Biochemist: What surface does this nanobody cover? The target is the death domain-containing protein CRADD, isoform X2, from Dasyatidae, possibly just one domain of it.

Target: MEPKQRRILRRLRLELADQLRVEQLVQYLYQERVVSQNFLEELEAEPVSVRRTLKLLDYLPGRGPRAFAAFIESLRDEFPWLCRRLEEEERAEDEPEPPEDGLLWLTYKTRL

Starting nanobody: EVQLVESGGGLVQAGGSLRLSCVASGITLSGKAMAWYRQPPGNERDWVATIGRHGIYYADSVKGRFTVSRDNAKNTLYLQMNSLEPEDTATYYCWDVTSDIWGQGTLVTVSS

Co-folded model of the target and the binder:
């Protein structure tokens, strides 16, 4: 998982934990080989929904370069607002803070 | 024991306004992620809006026309719908996202 994607998951950790039910996601993530059978069993042993979400969020960074994209895709049907939120954050990480409407100020990214 | 009851639906002419209410019992709405969904006649249930601790999100089709709010003292979620169009005709549901509890819905019919 790329450093920018790790930063996004850290920044949105509480927002995701507050709004997500991982039961809808894990079968897709298993199909895509992002989560293992052992991890599914670990989640099943955790009765608290918020804690299941946090376990998934802690697990994903170690699951290879496709884990973040697969996580976003797993949200699309049931949690479209979280899917949109993560996509917006990834785009924001890729773009410098440009002046709107072509402002002629020194860009912030030059830092002087 | 936990119930969500929607109300405020009805027949309205295009360009009109309605305010839907979702009253919760057996749970406290404060700080919870709550969503509005709608099911147009003969179609799948579509996401409308979500209100959580960290933000409020709208589907593109309702943005600028619909407003979600919450009254914690009345344990009630609201959906203010302005500039209604015939395409807004649907049964509207509120959803407690983390507990996976749905209301029974309230019908909104927008006539041309």

Structural biologist: A mostly helical patch, with target L14, E15, D18, Q19 and R21 in one stretch and E78 through R84 in another. Numbering is sequential along each chain, not an antibody scheme. All structures and shifts in binding here come from computation, not measurement.

Biochemist: What do the binder changes G31R and T50S do?

Structural biologist: The variant is predicted to bind far worse, with no reliable pose. In the parent sequence, G31 grazes target D18 and T50 rests against target W81. Added bulk or a lost methyl could be responsible.

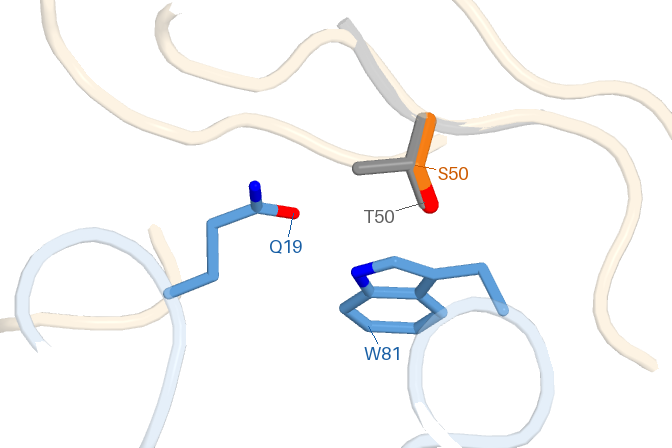
T50S laid onto the earlier pose near target Q19 and W81, with the old side chain gray, the new orange and target residues blue. Only one of the repeated predictions is pictured each time, with dashes for its possible hydrogen bonds; the description keeps to bonds found in a majority of the models.

Biochemist: And S30A, A33T and H54F?

Structural biologist: The modelled interaction gets stronger, and this becomes the parent sequence. In CDR2, F54 keeps histidine's contacts with target L14 and E15 and adds D18; a nonpolar ring may suit the leucine and the acids' carbon stems. T33 still meets target Q19, and position 30 makes no lasting contact. No single change can take the credit.

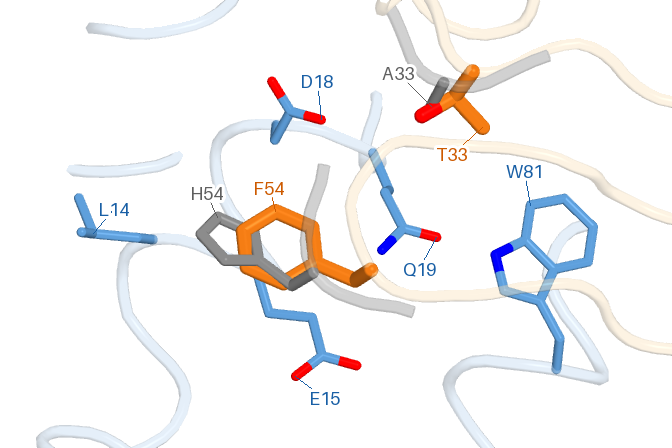
H54F and A33T with target L14, E15, D18, Q19 and W81.

Biochemist: What about G52S with D100N?

Structural biologist: They are predicted to improve binding, and both carry forward. S52 brushes target Q19, where glycine had no lasting contact. In CDR3, N100 stays against target R21, trading a salt bridge for a hydrogen bond, so that charge pair seems dispensable.

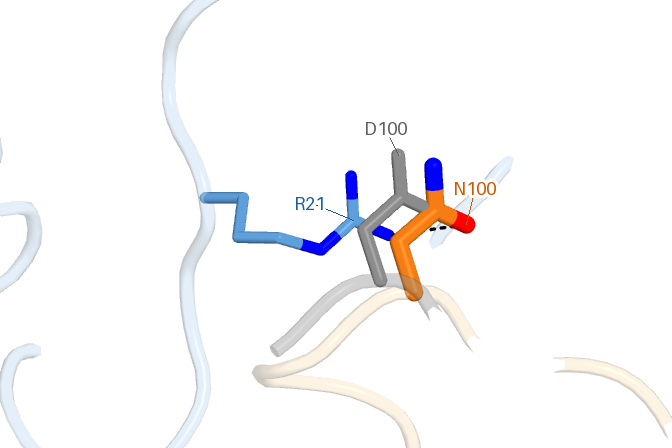
D100N beside target R21.

Biochemist: T50D, S52T and Y57H?

Structural biologist: They are predicted to be very damaging, and no dependable pose emerges. In the parent sequence, T50 and Y57 both lie against target W81, and Y57 hydrogen-bonds to target E15. Burying a carboxylate beside that tryptophan could be costly.

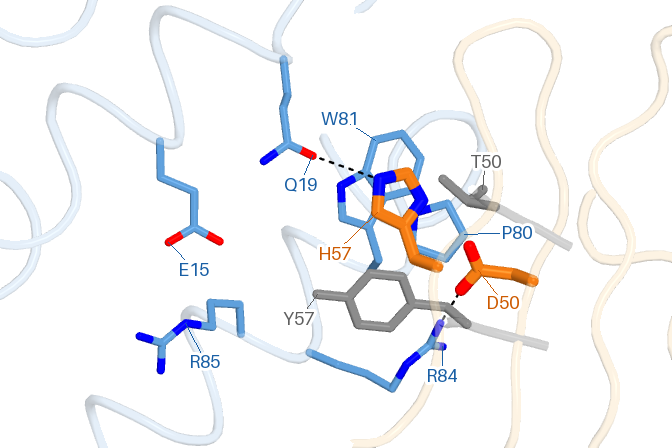
Y57H and T50D near target E15, Q19, W81 and R84.

Biochemist: How about T50I with Y57F?

Structural biologist: The modelled interaction gets much weaker. I50 still contacts target W81, but F57 leaves it and, lacking a hydroxyl, cannot hydrogen-bond to target E15. Binder Y58 also loses its backbone bond to target R84, suggesting that this edge shifts.

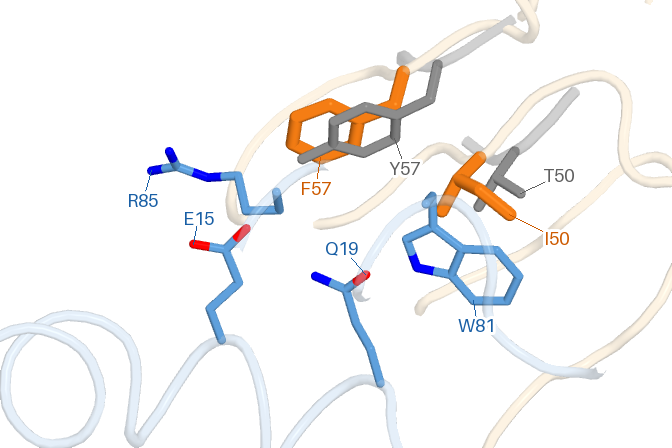
Y57F and T50I with target E15, Q19, W81 and R85.

Biochemist: T33L, S52L and A59N?

Structural biologist: They are predicted to diminish binding sharply. Their own contacts hardly differ, but binder F54 loses target L14, E15 and D18. Two leucines near target Q19 may push CDR2 away.

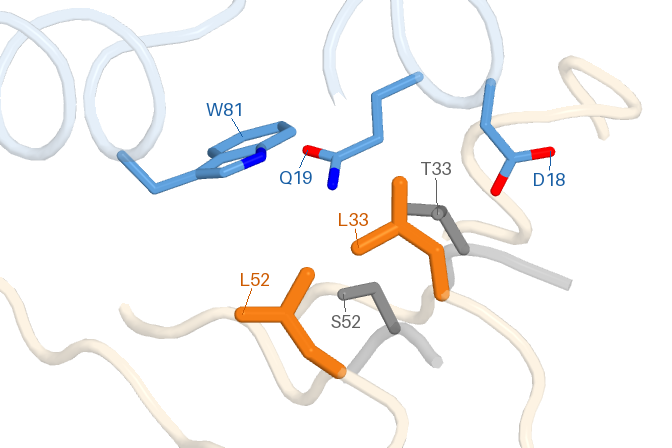
T33L and S52L near target D18, Q19 and W81.

Biochemist: And T33Y, S52Y and T98W?

Structural biologist: This variant is predicted to bind much worse, and its placement is uncertain. All three original side chains touch target Q19, at least lightly, so three aromatics plausibly overcrowd it.

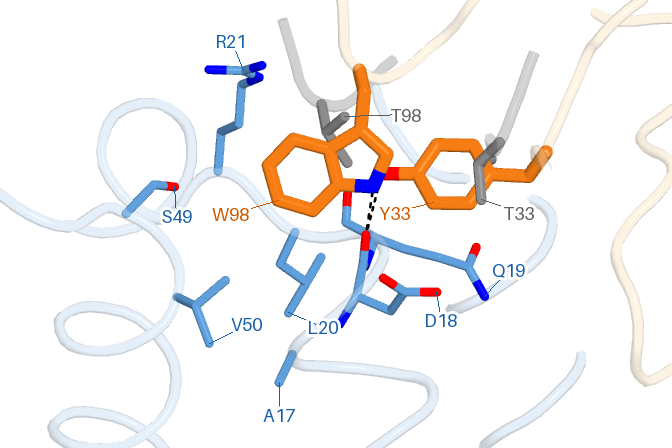
T98W and T33Y around target D18, Q19 and R21.

Biochemist: What happens with R53P, F54I and T98S?

Structural biologist: They are predicted to impair binding severely. Proline gives up the salt bridge to target D18, and I54 keeps only target E15 of the ring's three partners. S98 bonds to target R21 through the backbone, but CDR2's losses probably outweigh that.

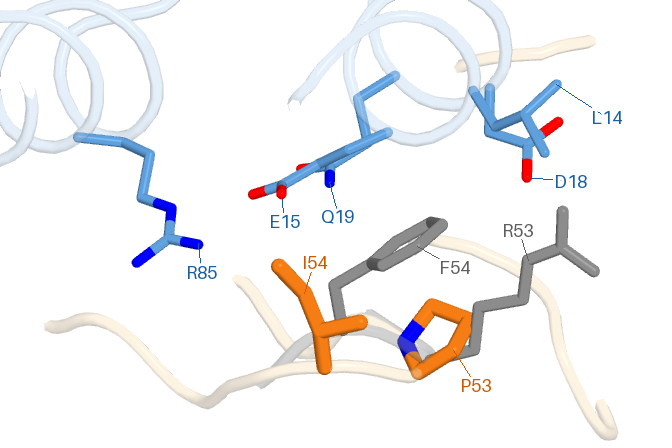
F54I and R53P near target L14, E15 and D18.

Biochemist: L29I, K32N and R53N?

Structural biologist: They are predicted to boost binding, giving a new parent sequence. N53 replaces the salt bridge to target D18 with a hydrogen bond, and binder S52 gains one to target Q19, although binder Y57 loses its bond to target E15. Short polar groups may fit this polar spot more closely. Positions 29 and 32 lack persistent contacts, though they could contribute indirectly.

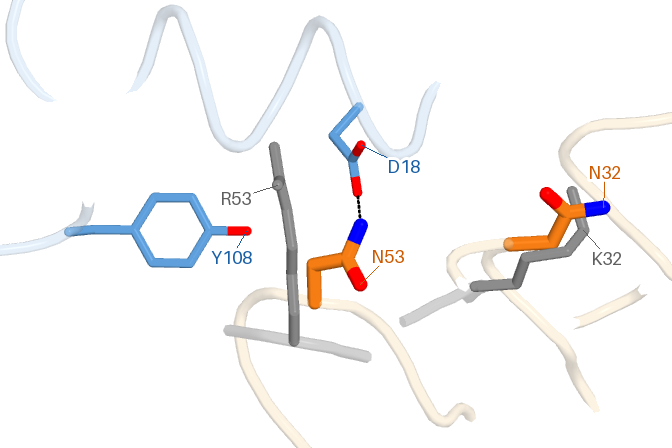
R53N and K32N with target D18 and Y108.

Biochemist: N32R with F54G?

Structural biologist: The modelled interaction gets far weaker. Position 32 stays clear of the target, while G54 merely skims target Q19 and binder N53 lets go of target D18. The missing ring may have both covered the helix and positioned its neighbor.

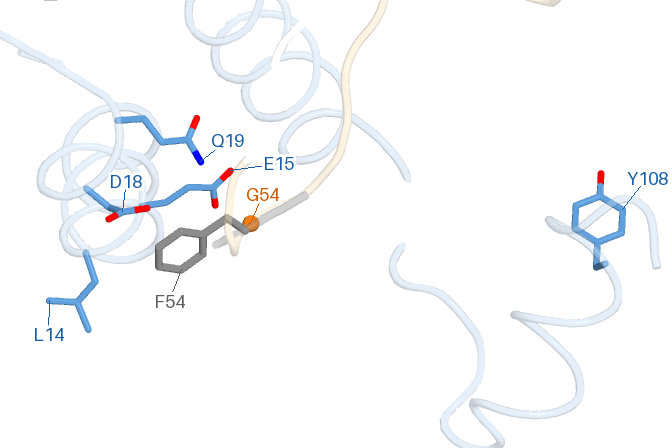
F54G near target L14, E15, D18 and Q19.

Biochemist: What about Y58W and V97W?

Structural biologist: They are predicted to be highly damaging. W58 keeps the backbone bond to target R84. W97 leaves valine's place against target W81 and reaches target D18, Q19, L20 and V50, while binder N53 loses its hydrogen bond. The broader contact may come at the expense of the existing fit.

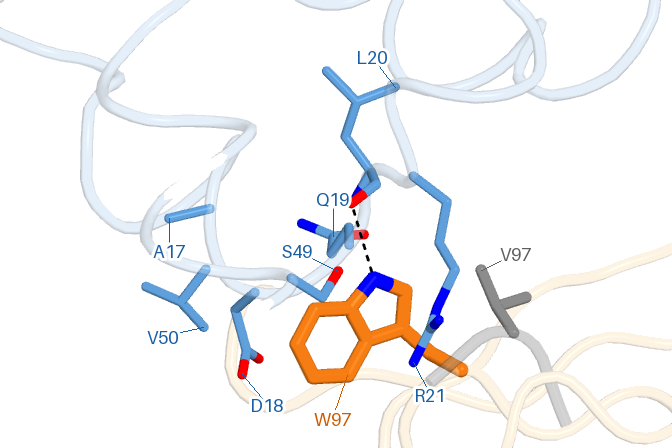
V97W among target D18, Q19, L20, R21 and V50.

Biochemist: T50W and Y57N?

Structural biologist: The pair is predicted to bind far worse, without a trustworthy pose. Both original residues contact target W81; enlarging one and shrinking the other probably spoils the fit around it.

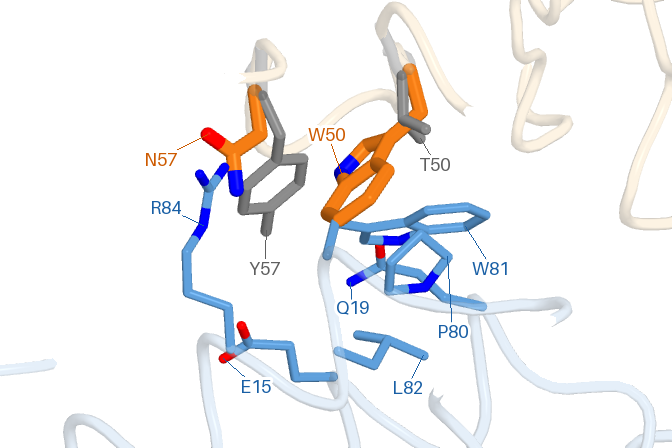
T50W and Y57N laid onto the earlier pose near target P80, W81 and R84.

Biochemist: And F54N with Y57W?

Structural biologist: They are predicted to diminish binding greatly. W57 still meets target W81. N54 hydrogen-bonds to target Q19 but abandons L14 and D18, and binder S52 and N53 lose their hydrogen bonds. An amide seems a poor substitute for the ring.

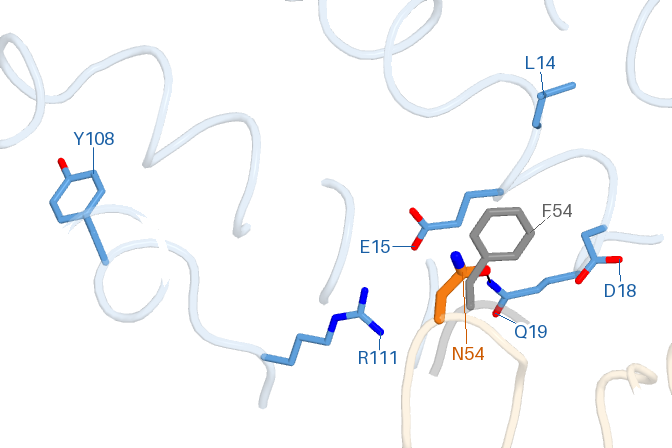
F54N near target L14, E15, D18 and Q19.

Biochemist: S52P, F54M and N100H?

Structural biologist: The modelled interaction gets much weaker. Proline cannot make serine's bond to target Q19, flexible M54 finds no stable contact, and H100 moves from target R21 to Q24. Binder N53 again releases target D18, so hydrophobicity alone at 54 may not suffice.

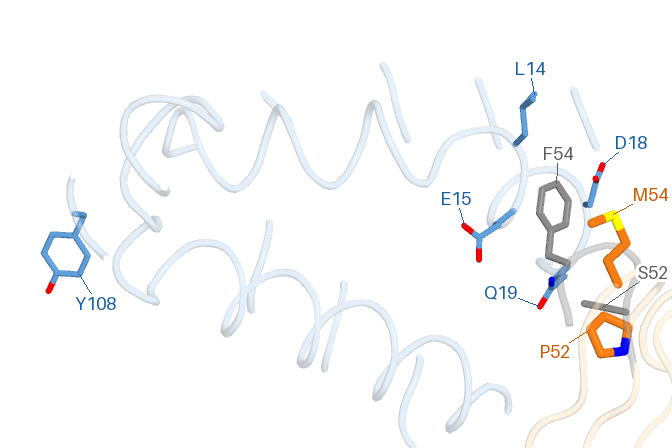
F54M and S52P near target L14, E15, D18 and Q19.

Biochemist: How do T33S, A35Y and Y57K fare?

Structural biologist: They are predicted to impair binding heavily. S33 hydrogen-bonds to target D18, Y35 reaches target Q19, F79 and W81, and K57 stays against W81. Binder S52 and Y58 lose their hydrogen bonds, but the contacts don't clearly explain so large a drop.

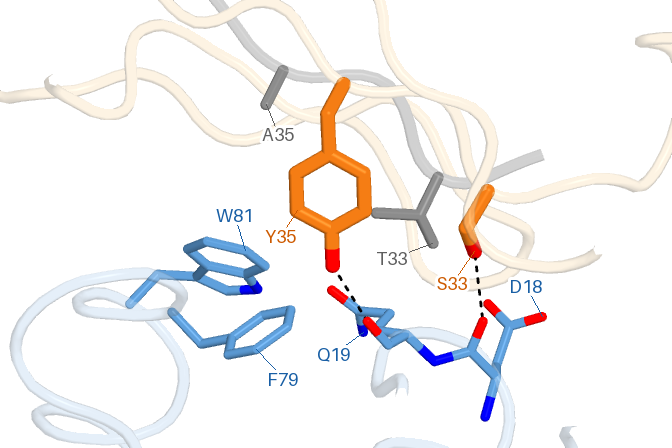
T33S and A35Y with target D18, Q19, F79 and W81.

Biochemist: S52M, Y57W and S99A?

Structural biologist: The variant is predicted to bind much worse. M52 contacts target E15 and Q19 without serine's hydrogen bond, W57 spreads from target W81 to R84 and R85, and A99 loses a faint contact with target R21. Binder F54 leaves target L14 and E15, and binder N53 loses its bond, so bulk may again displace CDR2.

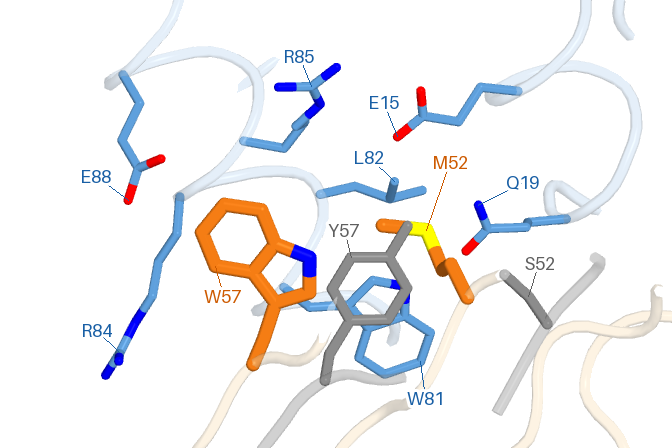
Y57W and S52M near target E15, Q19, W81, R84 and R85.

Biochemist: Which design comes out best overall?

Structural biologist: The one carrying L29I, S30A, K32N, A33T, G52S, R53N, H54F and D100N. It is predicted to bind far better than the start, with a confidently modelled interface.

Final nanobody: EVQLVESGGGLVQAGGSLRLSCVASGITIAGNTMAWYRQPPGNERDWVATISNFGIYYADSVKGRFTVSRDNAKNTLYLQMNSLEPEDTATYYCWDVTSNIWGQGTLVTVSS

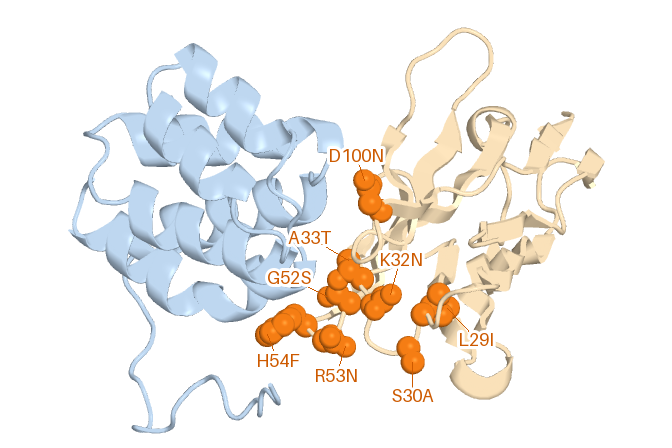
The final complex, with the target pale blue, the binder pale orange and side chains that differ from the start as orange spheres.

Biochemist: So what does this target want from a binder?

Structural biologist: The predictions favor phenylalanine at binder position 54 over target L14, E15 and D18, a compact hydrogen-bonding N53 for target D18, and small T33 and S52 beside target Q19. Binder W47, T50, Y57 and V97 surround target W81, and binder W95 meets target F79. Binder Y37 bonds to the backbone of target E78, binder Y58 and D60 hold target R84, and binder T98 and N100 engage target R21.

They disfavor bulk around target Q19, losing the ring at binder 54, and replacing binder T50 or Y57, although every change came with others, so individual effects remain inferences. New contacts did not make up for disturbing that CDR2 arrangement.